# Designing a nanobody against a clostridial glutamate decarboxylase

The target is a glutamate decarboxylase from Clostridia, or possibly just one domain of it.

Target sequence: MWTVIYIASDKETALKVEEAIRSEGFLVATREVMKSKRHGCYIEVIVPESEAQEAQNVILEKNL

Starting nanobody sequence: QVQLQESGGGLVQPGGSLRLSCAASGTGSLSNSTGWYRQAPGKERELVASIVNGAAPIYAESVEGRFTISRDNVKNTLYLQMNSLKPEDTAMYYCRDFVRGSWGQGTQVTVSS

This is the structural model for those sequences.
């Protein structure tokens, strides 16, 4: 099961977080969630639930 | 893990206002990536608002213009100011720290005449 560990307002930030997690060897993905036609989307960064703790530690360690 | 506690829910009339609070327990602190979710009976939990360092807050379309997410870094507390409440806002509201872990227990908001 995959869970959300980070939400970004833009693609650049989401990709930065995704790459940080992936570079440590963890499975990670992003998905766009429609906010509105006028405001575009936000991006969820998702990981397998079993890896969530360590992926969150990567985010903390990199001060993201 | 950081433990989170929501408060400020209650019964309110349509058009009314409530302010929800979420505090980290013990010596822990909230991260810079936090938000509020809600879950109405029979529905999936949905994002209401989130705030991350250096970026504008994100709001669900259904609450934009009515709800405001904010943080008090001195009190280490996340807030959700809810104005112009509608019956469809009725739900259990949860805070979440996306970086540090688990959910809070939730606080019930009921909008009914």
């Amino acid at each position: 099961m995959w869970t959300v560990i980070y939400i970004a307002s833009d693609k650049e930030t989401a990709l930065k977080v995704e790459e940080a997690i992936r570079s440590e060897g963890f499975l990670v993905a992003t998905r766009e969630v429609m906010k509105s036609k006028r405001h575009g989307c936000y991006i969820e960064v998702i990981v397998p639930e079993s890896e969530a703790q360590e992926a969150q530690n990567v985010i903390l360690e990199k001060n993201l | 893990q950081v433990q989170l506690q929501e408060s400020g829910g209650g019964l309110v009339q349509p058009g009314g206002s409530l302010r929800l609070s979420c505090a980290a327990s013990g010596t822990g602190s909230l991260s810079n990536s936090t938000g509020w979710y809600r879950q109405a009976p029979g529905k999936e939990r949905e994002l209401v608002a989130s705030i991350v360092n250096g970026a504008a807050p994100i709001y669900a379309e259904s609450v934009e213009g009515r709800f405001t997410i904010s943080r008090d870094n001195v009190k280490n507390t996340l807030y959700l100011q809810m104005n112009s409440l509608k019956p469809e806002d009725t739900a259990m509201y949860y805070c979440r720290d996306f970086v540090r872990g688990s959910w809070g227990q939730g606080t019930q908001v009921t909008v009914s005449s």

The site of interest includes the target's strand from Thr3 to Ala8, with neighboring strands, loops and helices. Residues are numbered sequentially along each chain, not by an antibody scheme.

All structures and binding effects here are model predictions, and experiments might show otherwise.

Each candidate is made from, and compared with, the best design so far, called the working design. Mutations are always in the nanobody, which begins without a reliably modelled position on the target.

## Val99Gln and Arg100Pro

Versus the starting design, the Val99Gln, Arg100Pro candidate is predicted to be the weaker binder. In CDR3, a hydrophobic side chain becomes polar, while proline removes a charge and restricts the backbone. Neither design docks convincingly, so contacts cannot explain the difference.

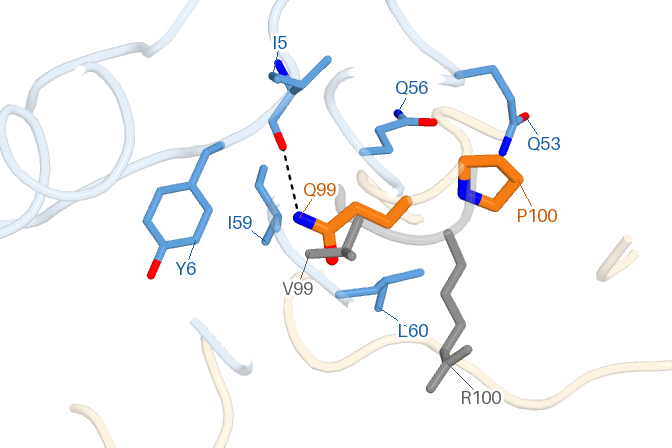
Val99Gln and Arg100Pro near the target's Ile5, Tyr6, Gln56 and Leu60, with old side chains in gray, new ones in orange and target residues in blue. Dashes in these pictures mark polar contacts in a single prediction; the description keeps to bonds found in a majority of the models.

## Ala55Arg

For binding to the target, Ala55Arg is predicted to be detrimental. It puts a long, positively charged side chain in CDR2, but the pose stays uncertain and offers no explanation.

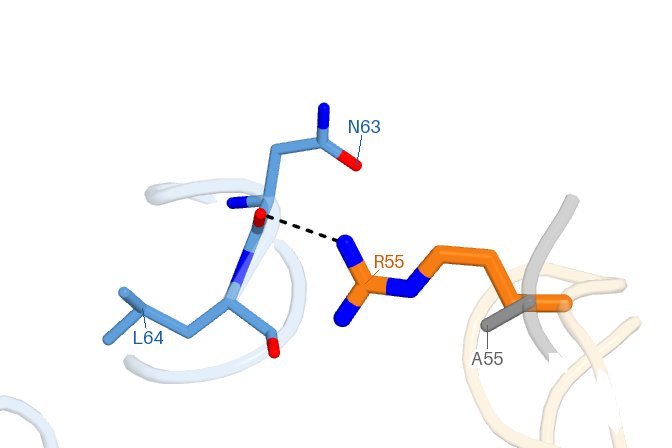
Ala55Arg with the target's Asn63 and Leu64, the old binder laid onto the new pose.

## Ser50Thr

The Ser50Thr candidate is expected to keep roughly the affinity of the working design. This CDR2 mutation preserves a hydroxyl and adds a methyl group. Docking remains unresolved, and serine stays.

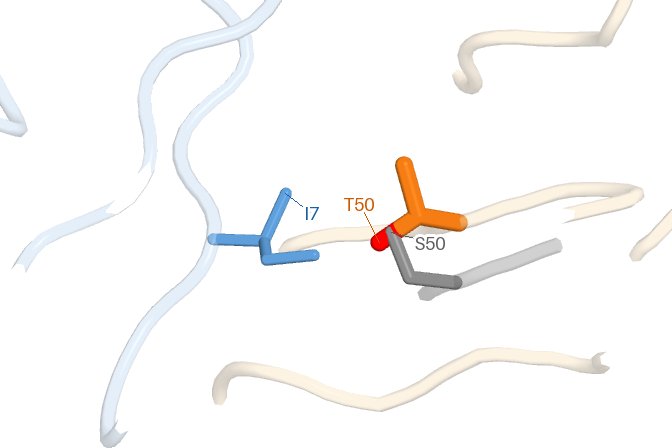
Ser50Thr beside the target's Ile7.

## Phe98Trp

Compared with the working design, the Phe98Trp candidate is predicted to be the weaker binder. It enlarges an aromatic side chain in CDR3, but without a dependable pose the loss cannot be traced to a clash.

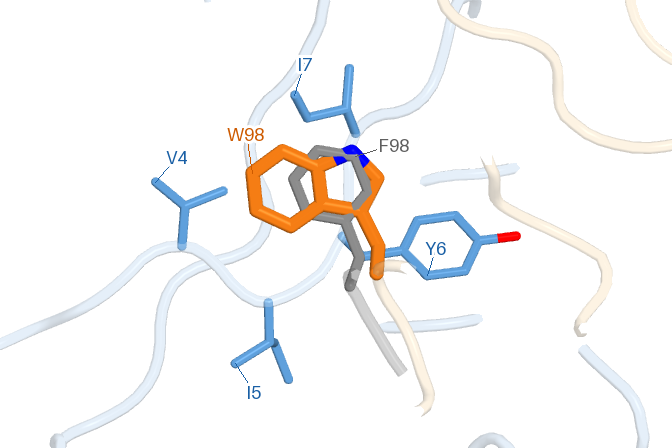
Phe98Trp with the target's Val4, Ile5, Tyr6 and Ile7.

## Arg100Thr

Arg100Thr is predicted to be detrimental to binding. A short, neutral side chain replaces a long, charged one in CDR3. Again there are no trustworthy contacts to interpret, and the starting design remains in place.

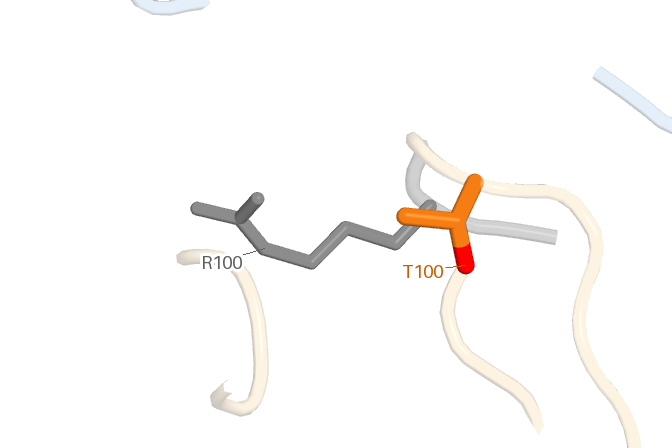
Arg100Thr, the old binder laid onto the new pose, with no target residue close enough to draw.

## Thr34Val

The Thr34Val candidate is expected to gain affinity, and it becomes the working design. The nanobody now has an interpretable pose, although Val34, in CDR1, makes no persistent contact with the target. Exchanging a hydroxyl for a methyl group preserves the side chain's shape, so the benefit may be indirect, perhaps through better packing within the nanobody.

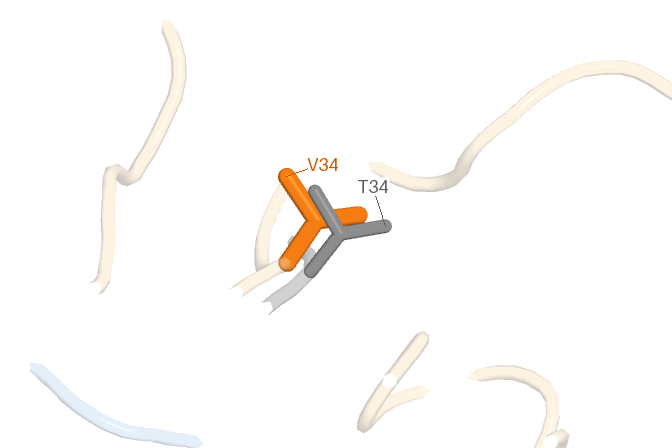
Thr34Val, with no target residue close enough to draw.

## Asn32Gln and Phe98Tyr

Versus the working design, the Asn32Gln, Phe98Tyr candidate is modelled as a far weaker binder. Asn32, in CDR1, hydrogen-bonds to the backbone of the target's Asn63 and Leu64 and rests against Leu64. Phe98 covers the target's Val4, Ile5 and Ile7, while its backbone hydrogen-bonds to Gln56.

After mutation, the pose becomes uncertain. Glutamine may overshoot its backbone partners, or tyrosine's hydroxyl may suit the hydrophobic patch poorly, but this pair cannot distinguish the two.

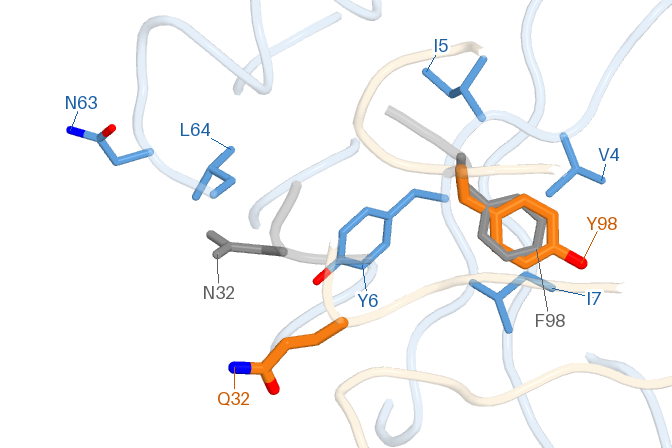
Phe98Tyr and Asn32Gln with the target's Val4, Ile5, Ile7, Asn63 and Leu64.

## Ile58Val and Arg96Asp

Together, Ile58Val and Arg96Asp are predicted to be strongly detrimental. Ile58, in CDR2, nestles against the target's Ala8, Ser9 and Tyr42, whereas Arg96, in CDR3, only grazes Val4. The candidate has no reliable pose. Shortening the isoleucine may loosen the packing, and reversing the charge may disfavor a target with several nearby acidic residues. Either could be responsible.

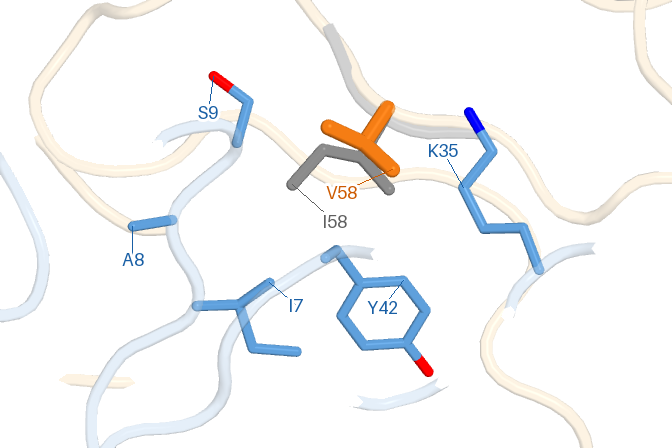
Ile58Val with the target's Ala8, Ser9 and Tyr42, the variant laid onto the earlier design's pose.

## Gly101Leu

The Gly101Leu candidate is expected to lose much affinity. Gly101, in CDR3, just brushes the target's Gln56, and with leucine the docking becomes uncertain. A plausible inference is that this arrangement of the loop cannot accommodate a bulky side chain.

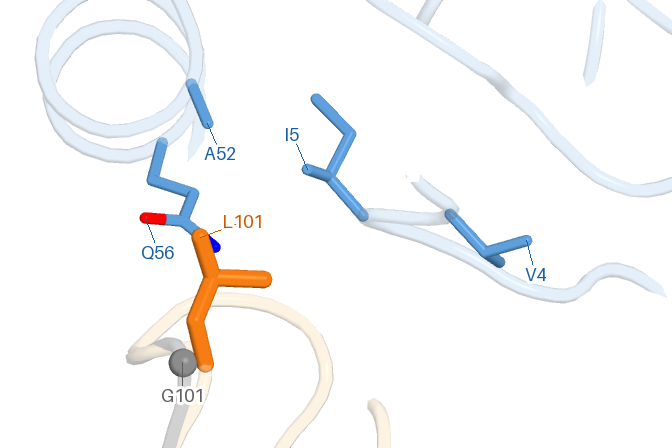
Gly101Leu near the target's Val4, Ile5, Ala52 and Gln56, the variant laid onto the earlier design's pose.

## Ala55Arg and Phe98Asn

Relative to the working design, the Ala55Arg, Phe98Asn candidate is predicted to be the stronger binder, and both mutations are carried forward. Where Ala55 lightly meets the target's Ser9, Arg55 forms salt bridges with Asp10 and Glu12 and hydrogen-bonds to Thr13. Its reach and charge suit this acidic patch.

Asn98 still touches the target's Ile7 but gives up phenylalanine's contacts with Val4, Ile5 and Gln56. Elsewhere, the nanobody's Val52 gains contact with the target's Ala8, and Arg96 hydrogen-bonds to the backbone of Val4.

The salt bridges are an attractive explanation, but neither mutation can be credited separately. Ala55Arg alone is predicted to be unfavorable in the starting design, so any benefit from it seems to depend on context.

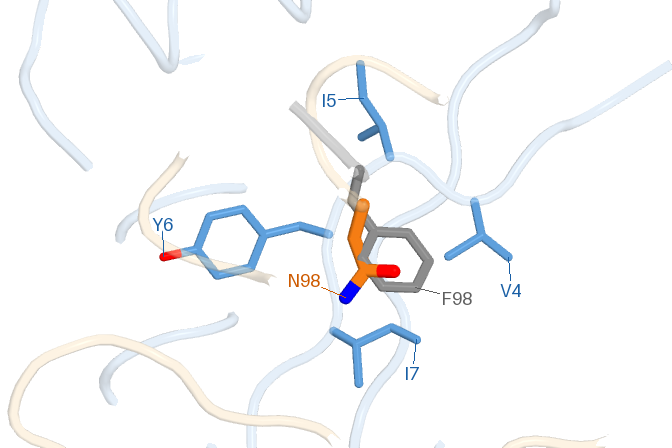
Phe98Asn with the target's Val4, Ile5, Tyr6 and Ile7.

## Ser33Asp and Ala56Val

For binding, the combination of Ser33Asp and Ala56Val is predicted to be highly detrimental. Ser33, in CDR1, lies against the target's Tyr6 and hydrogen-bonds to the backbone of Ile7. The backbone of Ala56, in CDR2, hydrogen-bonds to the target's Ser9. The candidate has no dependable pose, perhaps because one or both larger side chains obstruct these close approaches.

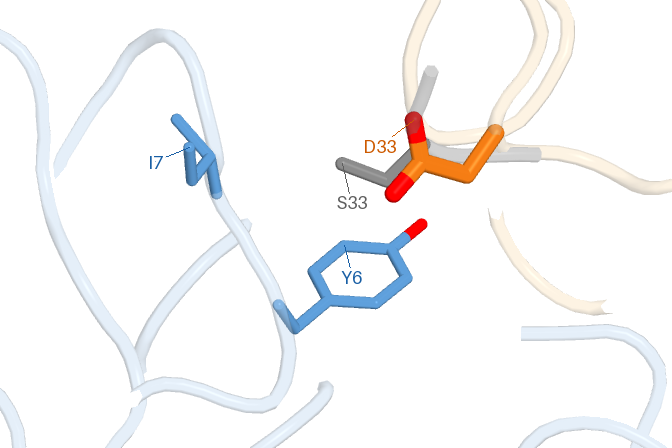
Ser33Asp beside the target's Tyr6 and Ile7.

## Ser33Asn

The Ser33Asn candidate is expected to suffer a large loss of affinity. A defined pose, with serine against the target's Tyr6 and Ile7, gives way to an uncertain one. Asparagine is neutral and can also form hydrogen bonds, so the likely problem is size or geometry.

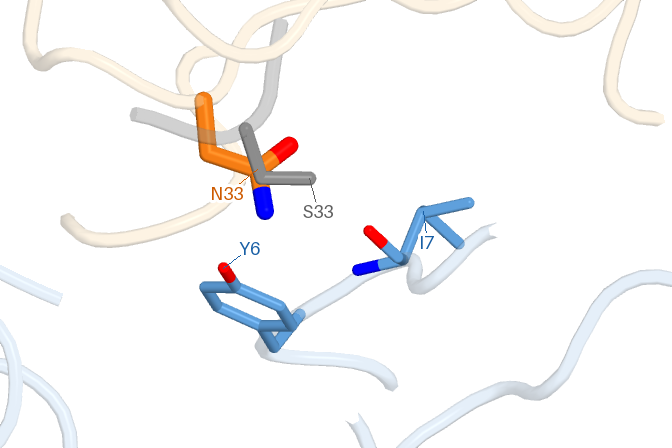
Ser33Asn beside the target's Tyr6 and Ile7.

## Gly101Leu with Arg55 and Asn98 in place

Versus the working design, this Gly101Leu candidate is modelled as a far stronger binder, and it is adopted. Gly101 has no lasting target contact here, whereas Leu101 settles against the target's hydrophobic Ile5. The nanobody's Ile58 also gains contact with the target's Ile7, while Val52 loses contact with Ala8.

The same mutation thus has opposite predicted effects in designs differing only at positions 55 and 98. Phe98 contacts the target's Ile5 and Asn98 does not, so that replacement may have freed space for leucine, although a role for Arg55 cannot be excluded.

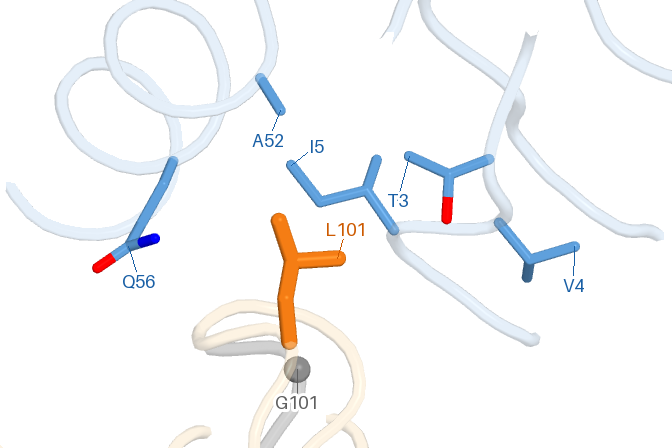
Gly101Leu with the target's Thr3, Val4, Ile5, Ala52 and Gln56.

## Asn98Asp

Asn98Asp is predicted to be very detrimental to binding. Asn98 rests against the target's Ile7, but with aspartate no credible pose remains. The two side chains are nearly the same shape, which suggests a cost from burying charge against a hydrophobic surface or losing the amide's hydrogen-bond donor.

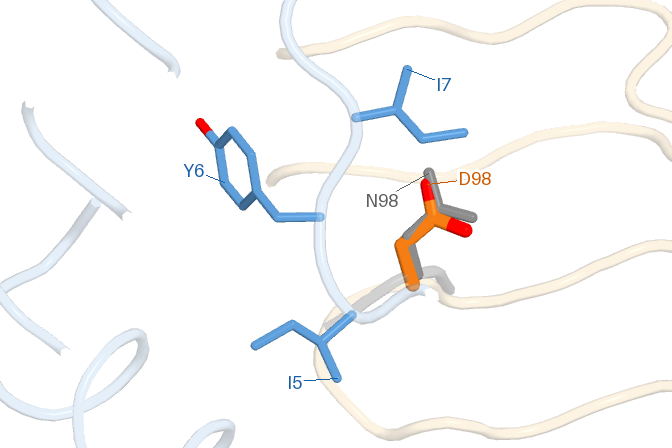
Asn98Asp with the target's Ile5, Tyr6 and Ile7.

## Ser33Glu and Tyr59Phe

The Ser33Glu, Tyr59Phe candidate is expected to lose a great deal of affinity, and its docking is unresolved. Glutamate brings length and charge to serine's place beside the target's Tyr6 and Ile7. Tyr59, in CDR2, only skims the target's Lys35. Crowding at position 33 would fit the earlier results, though losing the tyrosine hydroxyl may also matter.

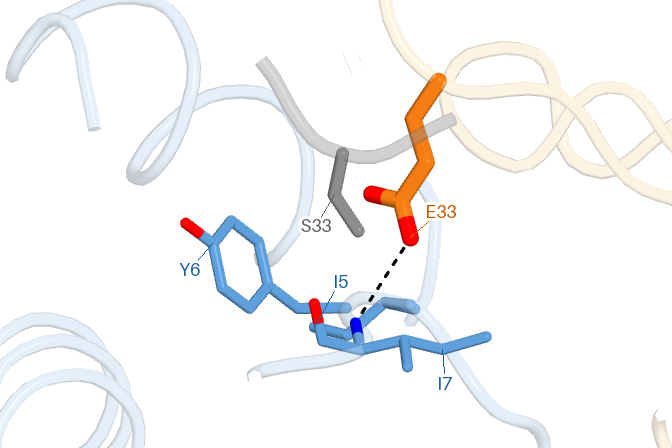
Ser33Glu with the target's Ile5, Tyr6 and Ile7.

## Ser33Asn and Asn53Ser

Against the working design, the Ser33Asn, Asn53Ser candidate is predicted to be much the weaker binder. Asn53, in CDR2, has no consistent target contact, whereas Ser33 engages the target's Tyr6 and Ile7. The pose again becomes uncertain, as with Ser33Asn alone, and Asn53Ser shows no sign of compensating.

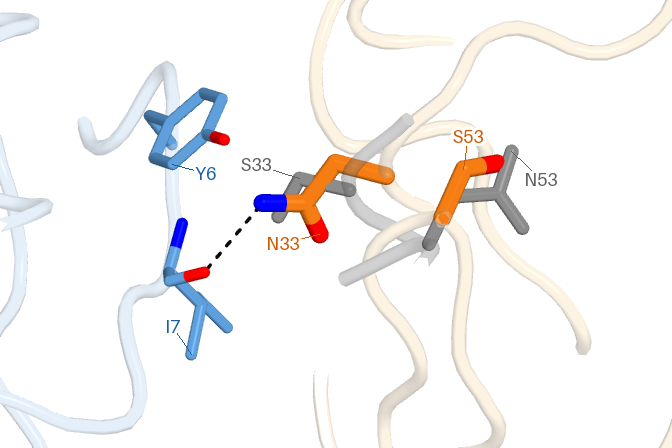
Ser33Asn and Asn53Ser, with the target's Tyr6 and Ile7 drawn.

## The final design

The best design carries Thr34Val, Ala55Arg, Phe98Asn and Gly101Leu. It is predicted to bind far better than the starting nanobody, through a confidently modelled interface.

Final nanobody sequence: QVQLQESGGGLVQPGGSLRLSCAASGTGSLSNSVGWYRQAPGKERELVASIVNGRAPIYAESVEGRFTISRDNVKNTLYLQMNSLKPEDTAMYYCRDNVRLSWGQGTQVTVSS

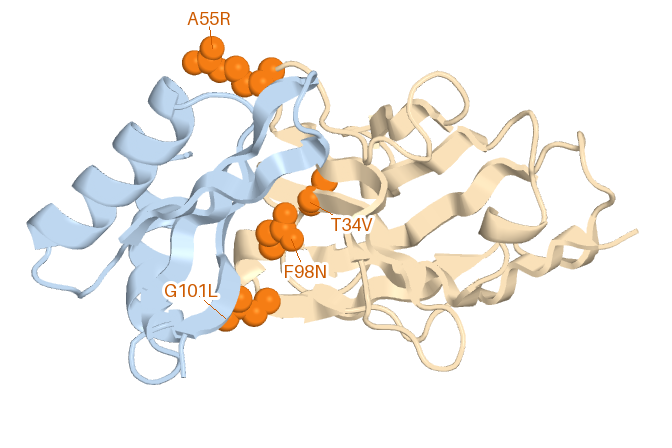
The final complex, with the target in pale blue, the nanobody in pale orange and side chains that differ from the start as orange spheres.

## What the target wants from a binder

The predictions favor hydrophobic cover for the target's strand around Ile5, Tyr6 and Ile7. The nanobody's Leu101 meets Ile5, Val52 meets Tyr6, and Leu47 and Ile58 share Ile7 and Tyr42. Ser50 and the neutral Asn98 also adjoin Ile7. Val99 lies against Tyr6 and the helix bearing Gln56, Ile59 and Leu60, with Arg100 also touching Leu60.

Hydrogen bonds align this surface. The nanobody's Arg96, Val99 and Ser33 engage the target's backbone at Val4, Ile5 and Ile7, respectively, with Val99 using its own backbone. Asn32 holds the target's terminal loop, and Ala56's backbone bonds to Ser9. Complementary charges sit at the margins: the nanobody's Arg55 pairs with Asp10 and hydrogen-bonds to Thr13, while its framework Glu64 pairs with Lys35. Away from the target, valine is preferred to threonine at position 34.

The predictions argue against enlarging Ser33, placing a negative charge at position 98, or adding leucine at 101 while Ala55 and Phe98 remain. They favor a small hydroxyl at 33, a neutral amide at 98 and, with Arg55 and Asn98 in place, a hydrophobic side chain at 101.